# Minibinder substitutions against Fibrobacter nodulation protein L

Target, nodulation protein L from Fibrobacter (possibly a single domain): MNPSEKMPEEILRRIYGVHFSSQSEEALQKRLRTQQLVQQLNLSFPEEYEKREKIFQNLFGHFGKDAHLEPPFHCDCGENIFIGDKTFLNFNVTILDSAEVRIGNNCWIAPNVQIYAATHPTDYLERRKICLAKPITIGNDVWIGGGSIILPGVQIGDGAVIGAGSVVTHDIPAFCIAFGNPCKVHRYLKSEEDRTKDAESLSS

Starting minibinder: SDDYYDELFGDSEMGKAFAAAFRAYAPLAENPEYREIMEEYMEKYKNSEGDDEDELEELLLSFQAAMDGKIMEDWMARR

This is the structural model for those sequences.
């Protein structure tokens, strides 16, 4: 990329990743607090709705109105996870949120879905010294089937349907059905917005 | 084991997608109700002609919906 052609910071983080450190005393204490909250969540009883809600509000960077997360759940930071309104995360979800993981509104995240923002350099000497993370964005109205794995830096567009057991290695467009390892678009769905945009483009 | 689904669904792209989907839900099969759903969709796959990708896509998503739907029903019943 030409330096004079500045890209949004968000895109640069997705392409090149961000370095993070887990060695400072502050980082170690933050991780301990996160793991205590995760443990409390996973040991809670199903009827402890108010206790669970307090845990979600303390653990996550954002936990939307009427969202739900079914334990067990695991994450390494919590504060970098942003979950929109009415989104449902089923049991055994893991989110490695060393960089931001944003999930939009009205999503269905099936059991055993793994969302990994953390990565490492492929060079083993570099891997000894640094850790990398690439932010993940999942849009609104996304359905991710059970057991799927979302890799660092991926963007999944609004209205996408990810088939169960998929490994998502590249961005997935909005309003499509995609599946497999590597996950590939099988068919496009049309949103109402896309139909409206198509009509407006033809008339202009 | 995991080899079972690979043999059942074969090596086509759709067969691999079905194998992956079934493997993802396989731990739930200890419960007879989930096992019954899985067996129903195995039979539907076997009865398909196997070369209509649109039909197989619909079957795959229907399986995913049936499993996720049952999981949601069980969650609602526990409330």
């Amino acid at each position: 990329m030409n330096p004079s052609e500045k890209m949004p910071e968000e895109i640069l983080r997705r392409i090149y990743g961000v370095h993070f450190s887990s060695q400072s005393e502050e980082a170690l204490q933050k991780r301990l607090r996160t793991q205590q909250l995760v443990q409390q969540l996973n040991l809670s009883f199903p009827e402890e709705y108010e206790k669970r809600e307090k845990i979600f509000q303390n653990l996550f960077g954002h936990f939307g109105k009427d969202a739900h997360l079914e334990p067990p759940f695991h994450c390494d930071c919590g504060e970098n996870i942003f979950i929109g309104d009415k989104t449902f995360l089923n049991f055994n979800v893991t989110i490695l949120d060393s960089a931001e993981v944003r999930i939009g509104n009205n999503c269905w995240i099936a059991p055993n879905v793994q969302i990994y923002a953390a990565t490492h350099p492929t060079d083993y000497l570099e891997r000894r010294k640094i850790c990398l993370a690439k932010p993940i964005t999942i849009g609104n109205d996304v359905w991710i089937g059970g057991g799927s794995i979302i890799l660092p830096g991926v963007q999944i567009g609004d209205g996408a349907v990810i088939g169960a057991g998929s490994v998502v290695t590249h961005d997935i467009p909005a309003f499509c059905i995609a599946f497999g390892n590597p996950c590939k678009v099988h068919r496009y769905l049309k949103s109402e917005e896309d139909r409206t945009k198509d009509a407006e483009s033809l008339s202009s | 084991s995991d080899d079972y689904y690979d043999e059942l669904f074969g090596d086509s792209e759709m067969g691999k997608a079905f194998a992956a989907a079934f493997r993802a839900y396989a731990p739930l099969a200890e419960n007879p109700e989930y096992r019954e759903i899985m067996e129903e969709y195995m039979e539907k796959y076997k009865n398909s002609e196997g070369d209509d990708e649109d039909e197989l896509e619909e079957l795959l998503l229907s399986f995913q919906a049936a499993m996720d739907g049952k999981i949601m029903e069980d969650w609602m019943a526990r409330r």

All structures and outcomes here were computed, with predicted interfaces rather than assays deciding each comparison.

## 1. Glu57Lys and Leu60Glu

Computationally, the binder carrying Glu57Lys and Leu60Glu bound far less favorably than its parent, the starting design. Both positions lay in binder helix 4, where Glu57 had formed a salt bridge with target Arg187 and a hydrogen bond with His186, and Leu60 had rested against target Phe179. The mutant could not be placed reliably, but a lysine facing arginine and a carboxylate facing an aromatic ring were both plausible liabilities.

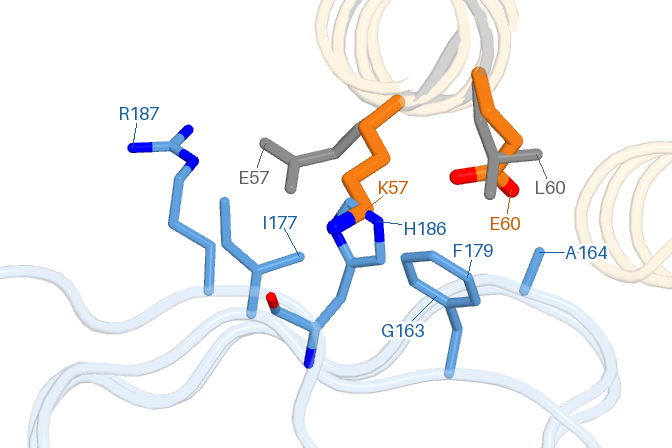
Glu57Lys and Leu60Glu overlaid on the parent's pose near target Phe179, His186 and Arg187, with old side chains gray, new ones orange and target residues blue. Throughout, dashed lines are the polar contacts of just the one model drawn; a bond that most other predictions lack is treated as absent in the text.

## 2. Ala21Pro and Leu60Phe

Taken together, Ala21Pro and Leu60Phe appeared to disfavor predicted binding. In the parent, Ala21 of helix 2 touched target Ala164, and Leu60 touched target Phe179. Proline may have distorted the helix, or phenylalanine may have been too bulky, but the mutant's position was too uncertain to tell.

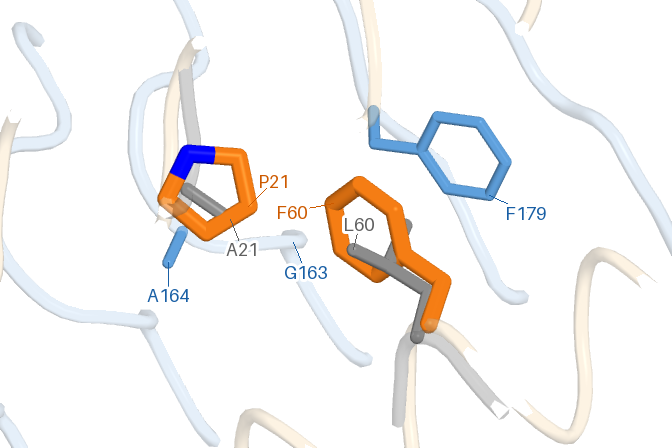
Ala21Pro and Leu60Phe beside target Gly163, Ala164 and Phe179.

## 3. Leu61Lys and Asp68Ser

Under Leu61Lys and Asp68Ser, modelled binding was far worse than the parent's. Along helix 4, Leu61 had packed against target Ile177, and Asp68 had hydrogen-bonded to target Trp143. No dependable complex emerged. Lysine probably brought charge onto a hydrophobic patch, while serine may have been too short to keep the hydrogen bond.

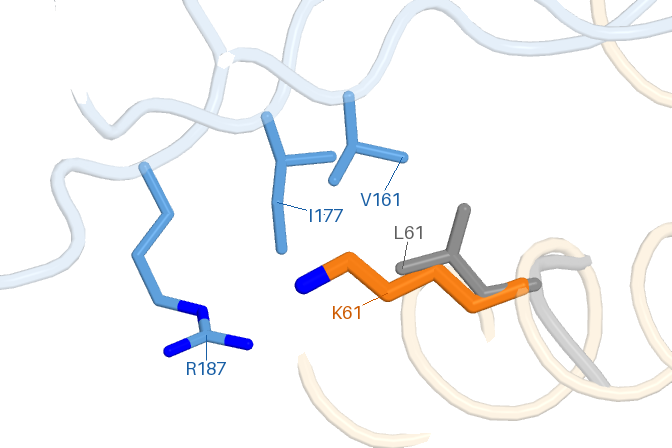
Leu61Lys overlaid on the parent's pose near target Val161, Ile177 and Arg187.

## 4. Ala21Leu and Met72Arg

Carrying Ala21Leu and Met72Arg, the binder was predicted to bind far worse than the parent. Ala21 had sat against target Ala164, and Met72 of helix 4 had lain across target Phe88 and Trp108. The new contacts were unresolved, although leucine could have crowded a close approach and arginine could have been costly to bury between the rings.

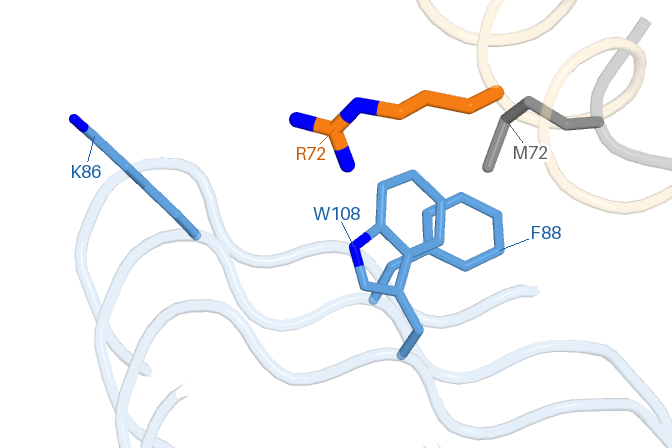
Met72Arg beside target Lys86, Phe88 and Trp108.

## 5. Ala24Met and Arg78Lys

With Ala24Met and Arg78Lys, affinity was expected to fall sharply. Ala24 of helix 2 had only grazed target Asn112, Gly146, Gly147 and Gly165, while Arg78 of helix 4 had formed a salt bridge with target Glu70. The mutant had no trustworthy placement. Since lysine kept the positive charge, crowding by methionine was a reasonable suspicion, though the pair was never separated.

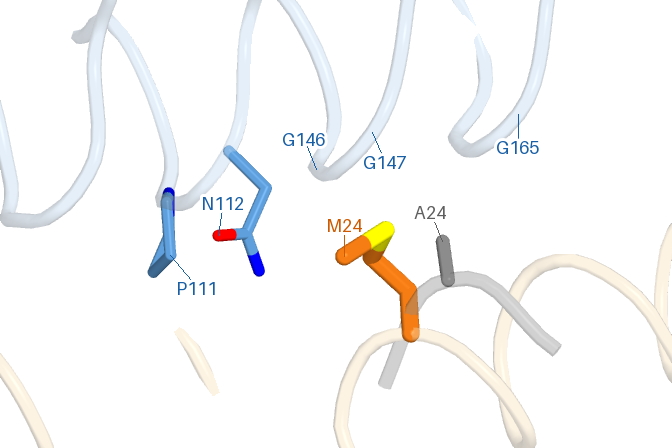
Ala24Met beside target Pro111, Asn112, Gly146, Gly147 and Gly165.

## 6. Gln64Glu and Asp74Lys

Computationally, the Gln64Glu and Asp74Lys mutant bound unfavorably compared with the parent. In helix 4, Gln64 had nestled against target Trp143, Gly145, Gly163 and Ala164, hydrogen-bonding to the backbone of Ile162 and Ala164. Binder Asp74 had made no lasting contact. The loss of glutamine's hydrogen-bond donor or the charge reversal at position 74 could have mattered, but without a reliable structure the cause stayed open.

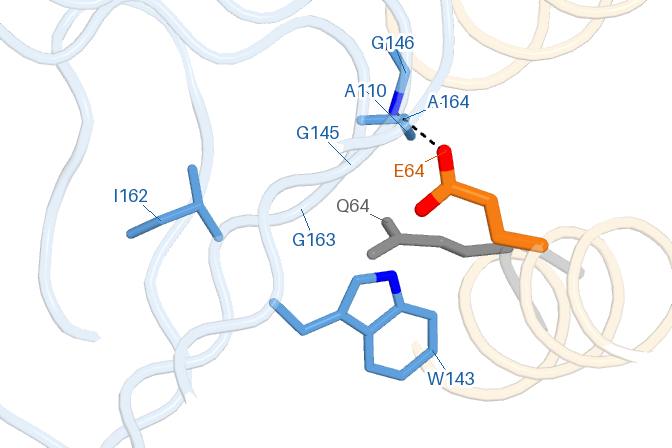
Gln64Glu beside target Trp143, Gly145, Ile162 and Ala164.

## 7. Ala21Glu and Ala65Gly

As a pair, Ala21Glu and Ala65Gly appeared to strongly disfavor modelled binding. The parent's Ala21 touched target Ala164, and its Ala65, in helix 4, touched target Trp143. The mutant's arrangement was uncertain. Glutamate may have fitted poorly in a small nonpolar site, while glycine removed a packing methyl group and may have loosened the helix.

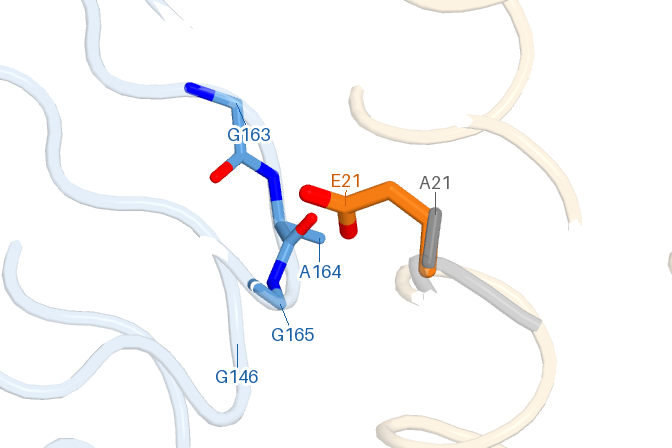
Ala21Glu overlaid on the parent's pose near target Gly146, Gly163, Ala164 and Gly165.

## 8. Glu53Thr and Gln64Leu

Under Glu53Thr and Gln64Leu, predicted binding was much worse. Glu53 of helix 4 had only brushed target His186, whereas Gln64 had hydrogen-bonded to the target backbone. A leucine side chain cannot make such bonds and may have left backbone groups without partners, though no credible complex was available to confirm this.

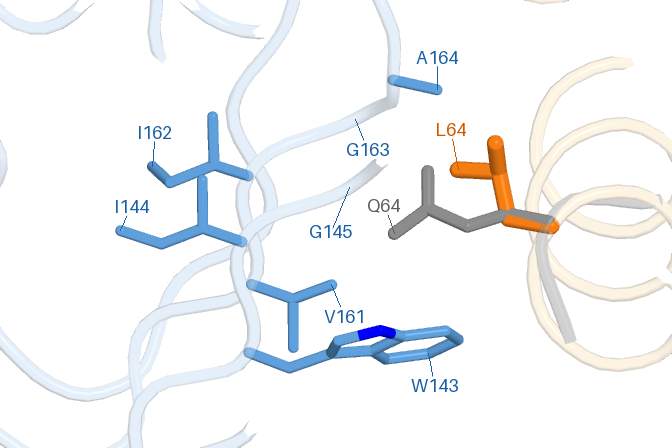
Gln64Leu overlaid on the parent's pose near target Trp143, Gly145, Ile162 and Ala164.

## 9. Glu53Tyr and Arg79Pro

Carrying Glu53Tyr and Arg79Pro, the binder was computed to bind worse than the parent, still the starting design. Glu53 had made marginal contact with target His186, as had the binder's terminal loop residue, Arg79, with target Tyr49. These slight contacts did not explain the loss, and the mutant's own could not be assigned.

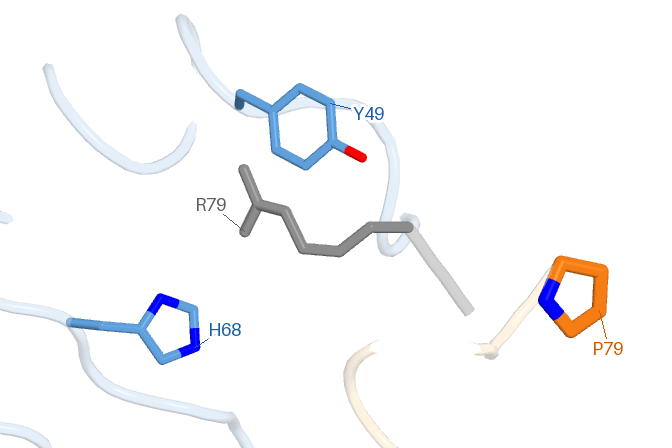
Arg79Pro overlaid on the parent's pose near target Tyr49 and His68.

## 10. Gln64Glu and Ile71Val

With Gln64Glu and Ile71Val, affinity was expected to rise greatly, and this mutant became the parent. Glu64 stayed against target Gly145 but hydrogen-bonded to the backbone of Gly146 instead of Ile162 and Ala164. Further along helix 4, Ile71 had touched target Phe91 and Pro111, whereas Val71 met Glu70 and Phe88.

The contacts of helix 2 shifted too. Binder Ala24 settled against target Pro111, Asn112 and Gly146. Binder Ala20 and Ala21 lost their packing against target Gly165 and Ala164, and binder Tyr25 lost its hydrogen bond to target Gly146.

This suggested that the binder had reseated, perhaps with the carboxylate accepting a backbone hydrogen bond and the smaller valine allowing a closer fit. Gln64Glu had fared worse alongside Asp74Lys, so the result depended on its partner substitution, and neither change could be credited alone.

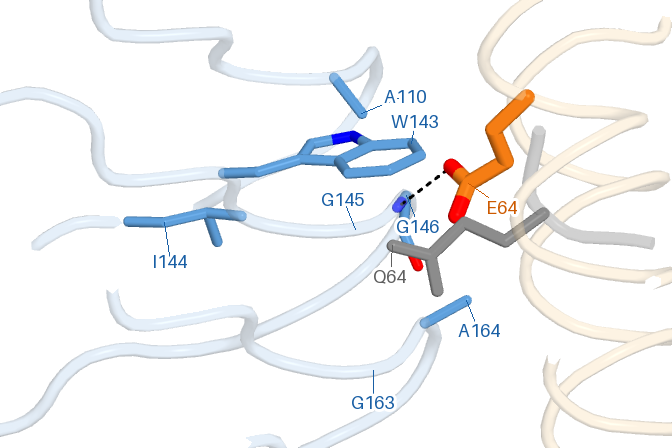
Gln64Glu beside target Trp143, Gly145, Gly146 and Ala164.

## 11. Asp68Gln and Met76Glu

Computationally, the binder carrying Asp68Gln and Met76Glu bound favorably compared with the new parent, and both substitutions were carried forward. Asp68 had by now been hydrogen-bonding to target Asn90 and leaning on Trp108, and Gln68 did the same. Position 76 of helix 4 made no stable contact before or after. Elsewhere, binder Glu64 gained packing against target Trp143 as binder Ala65 lost it, and binder Trp75 gained contact with target Phe88. A small adjustment along the aromatic surface may have helped, since contacts at the substituted positions did not explain the gain.

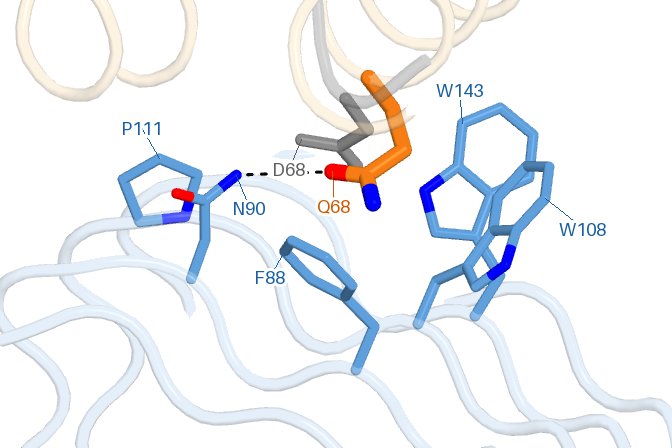
Asp68Gln beside target Phe88, Asn90, Trp108 and Trp143.

## 12. Arg23Met and Ala24Leu

Taken together, Arg23Met and Ala24Leu appeared to weaken predicted binding severely. In the parent's helix 2, Arg23 only skimmed target Asn112, but Ala24 fitted against target Pro111, Asn112 and Gly146. The mutant could not be positioned with confidence. As with the earlier methionine, a larger residue at position 24 probably lacked room against these loops.

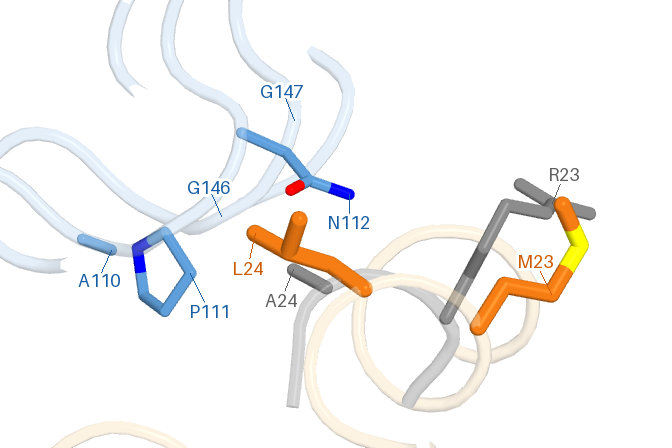
Arg23Met and Ala24Leu overlaid on the parent's pose near target Pro111, Asn112 and Gly146.

## 13. Ala65Trp and Gln68Leu

Under Ala65Trp and Gln68Leu, modelled binding was worse than the parent's. Ala65 had scarcely reached target Trp143, whereas Trp65 lay against both it and Trp108. Leu68 kept contact with target Trp108 and added Phe88, but gave up the hydrogen bond to Asn90. Binder Leu61 also lost its packing against target Phe179. The added hydrophobic contact apparently did not make up for these losses.

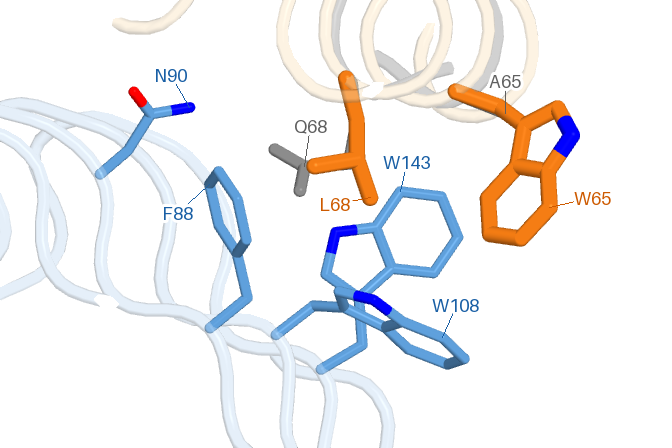
Ala65Trp and Gln68Leu beside target Phe88, Asn90, Trp108 and Trp143.

## 14. Ala17Pro and Glu57Asp

Carrying Ala17Pro and Glu57Asp, the binder was predicted to bind worse than the parent. Position 17 of helix 2 only grazed target Ala164 with either residue. Asp57 kept the contacts with target Phe179 and His186 but lost the salt bridge to Arg187, presumably through its shorter reach.

Binder Asp54, Leu61 and Glu64 gained contacts with target His186, Ile177 and Ala164, respectively, and binder Arg78 was no longer close to the like-charged target Arg52. However, binder Met72 lost its packing against target Trp108. The lost contacts, or helix strain from proline, may have outweighed the gains.

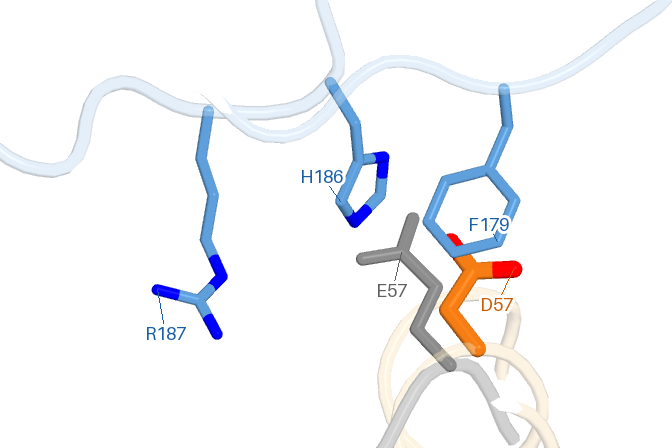
Glu57Asp beside target Phe179, His186 and Arg187.

## 15. Glu13Lys and Val71Ile

With Glu13Lys and Val71Ile, affinity was expected to fall far below the parent's. In helix 2, Glu13 had lightly touched target Phe179, Gly180 and His186, and Lys13 brushed only the first two. Ile71 met target Phe88 just as valine had, and binder Arg78 again left the vicinity of target Arg52. These contacts did not account for so large a drop. A preference for valine would agree with mutant 10, but the charge reversal at position 13 could also have been responsible.

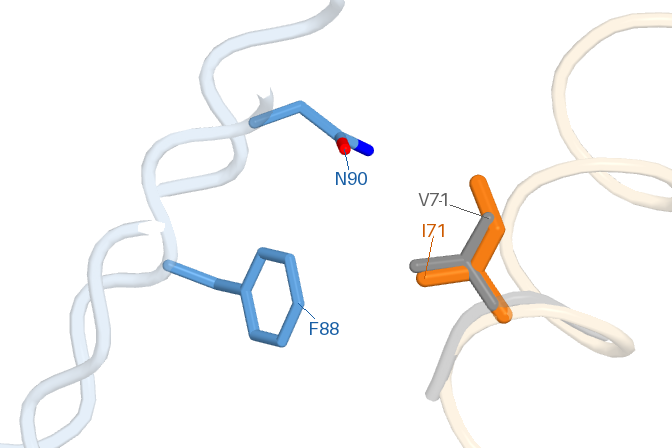
Val71Ile beside target Phe88 and Asn90.

## What the predictions favored

The best design was mutant 11, which carried Gln64Glu, Asp68Gln, Ile71Val and Met76Glu and was predicted to bind far better than the starting design.

Final sequence: SDDYYDELFGDSEMGKAFAAAFRAYAPLAENPEYREIMEEYMEKYKNSEGDDEDELEELLLSFEAAMQGKVMEDWEARR

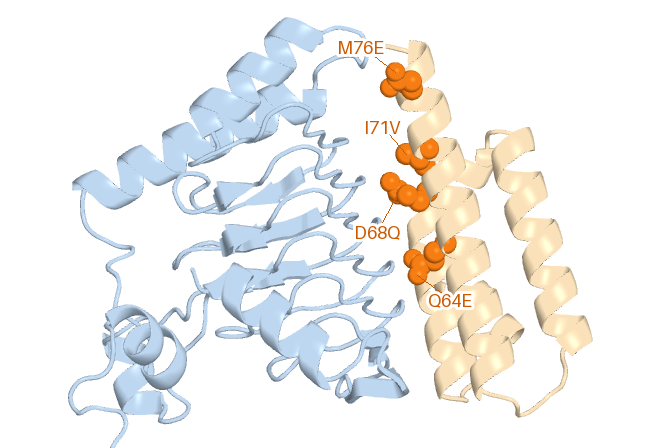
The whole final complex, with the target pale blue, the binder pale orange and side chains that differ from the start as orange spheres.

Every mutant carried two substitutions, so preferences at single positions remained inferences. Binder helix 4 carried most of the interface, and the predictions favored nonpolar side chains where it crossed the target's aromatic residues. Leu60 and Leu61 covered target Phe179, with Leu61 also reaching Trp143. Val71, Met72 and Trp75 gathered around target Phe88, with Met72 also on Trp108.

The favored polar residues combined suitable chemistry with sufficient reach: Glu57 for target His186 and Arg187, Glu64 for the backbone of target Gly146, and Gln68 for target Asn90. Binder Glu58 and Arg78 added salt bridges to target Arg187 and Glu70, respectively. On helix 2, a small Ala24 suited the target's loops, while Tyr25 met target Pro111, and Pro27 and Leu28 met target Phe91.

The predictions went against mutants that put charge at binder positions 60, 61 or 72, enlarged Ala21 or Ala24, replaced the hydrogen-bonding residues at 64 or 68 with leucine, shortened Glu57 or reversed its charge, or introduced proline or glycine into the interface helices.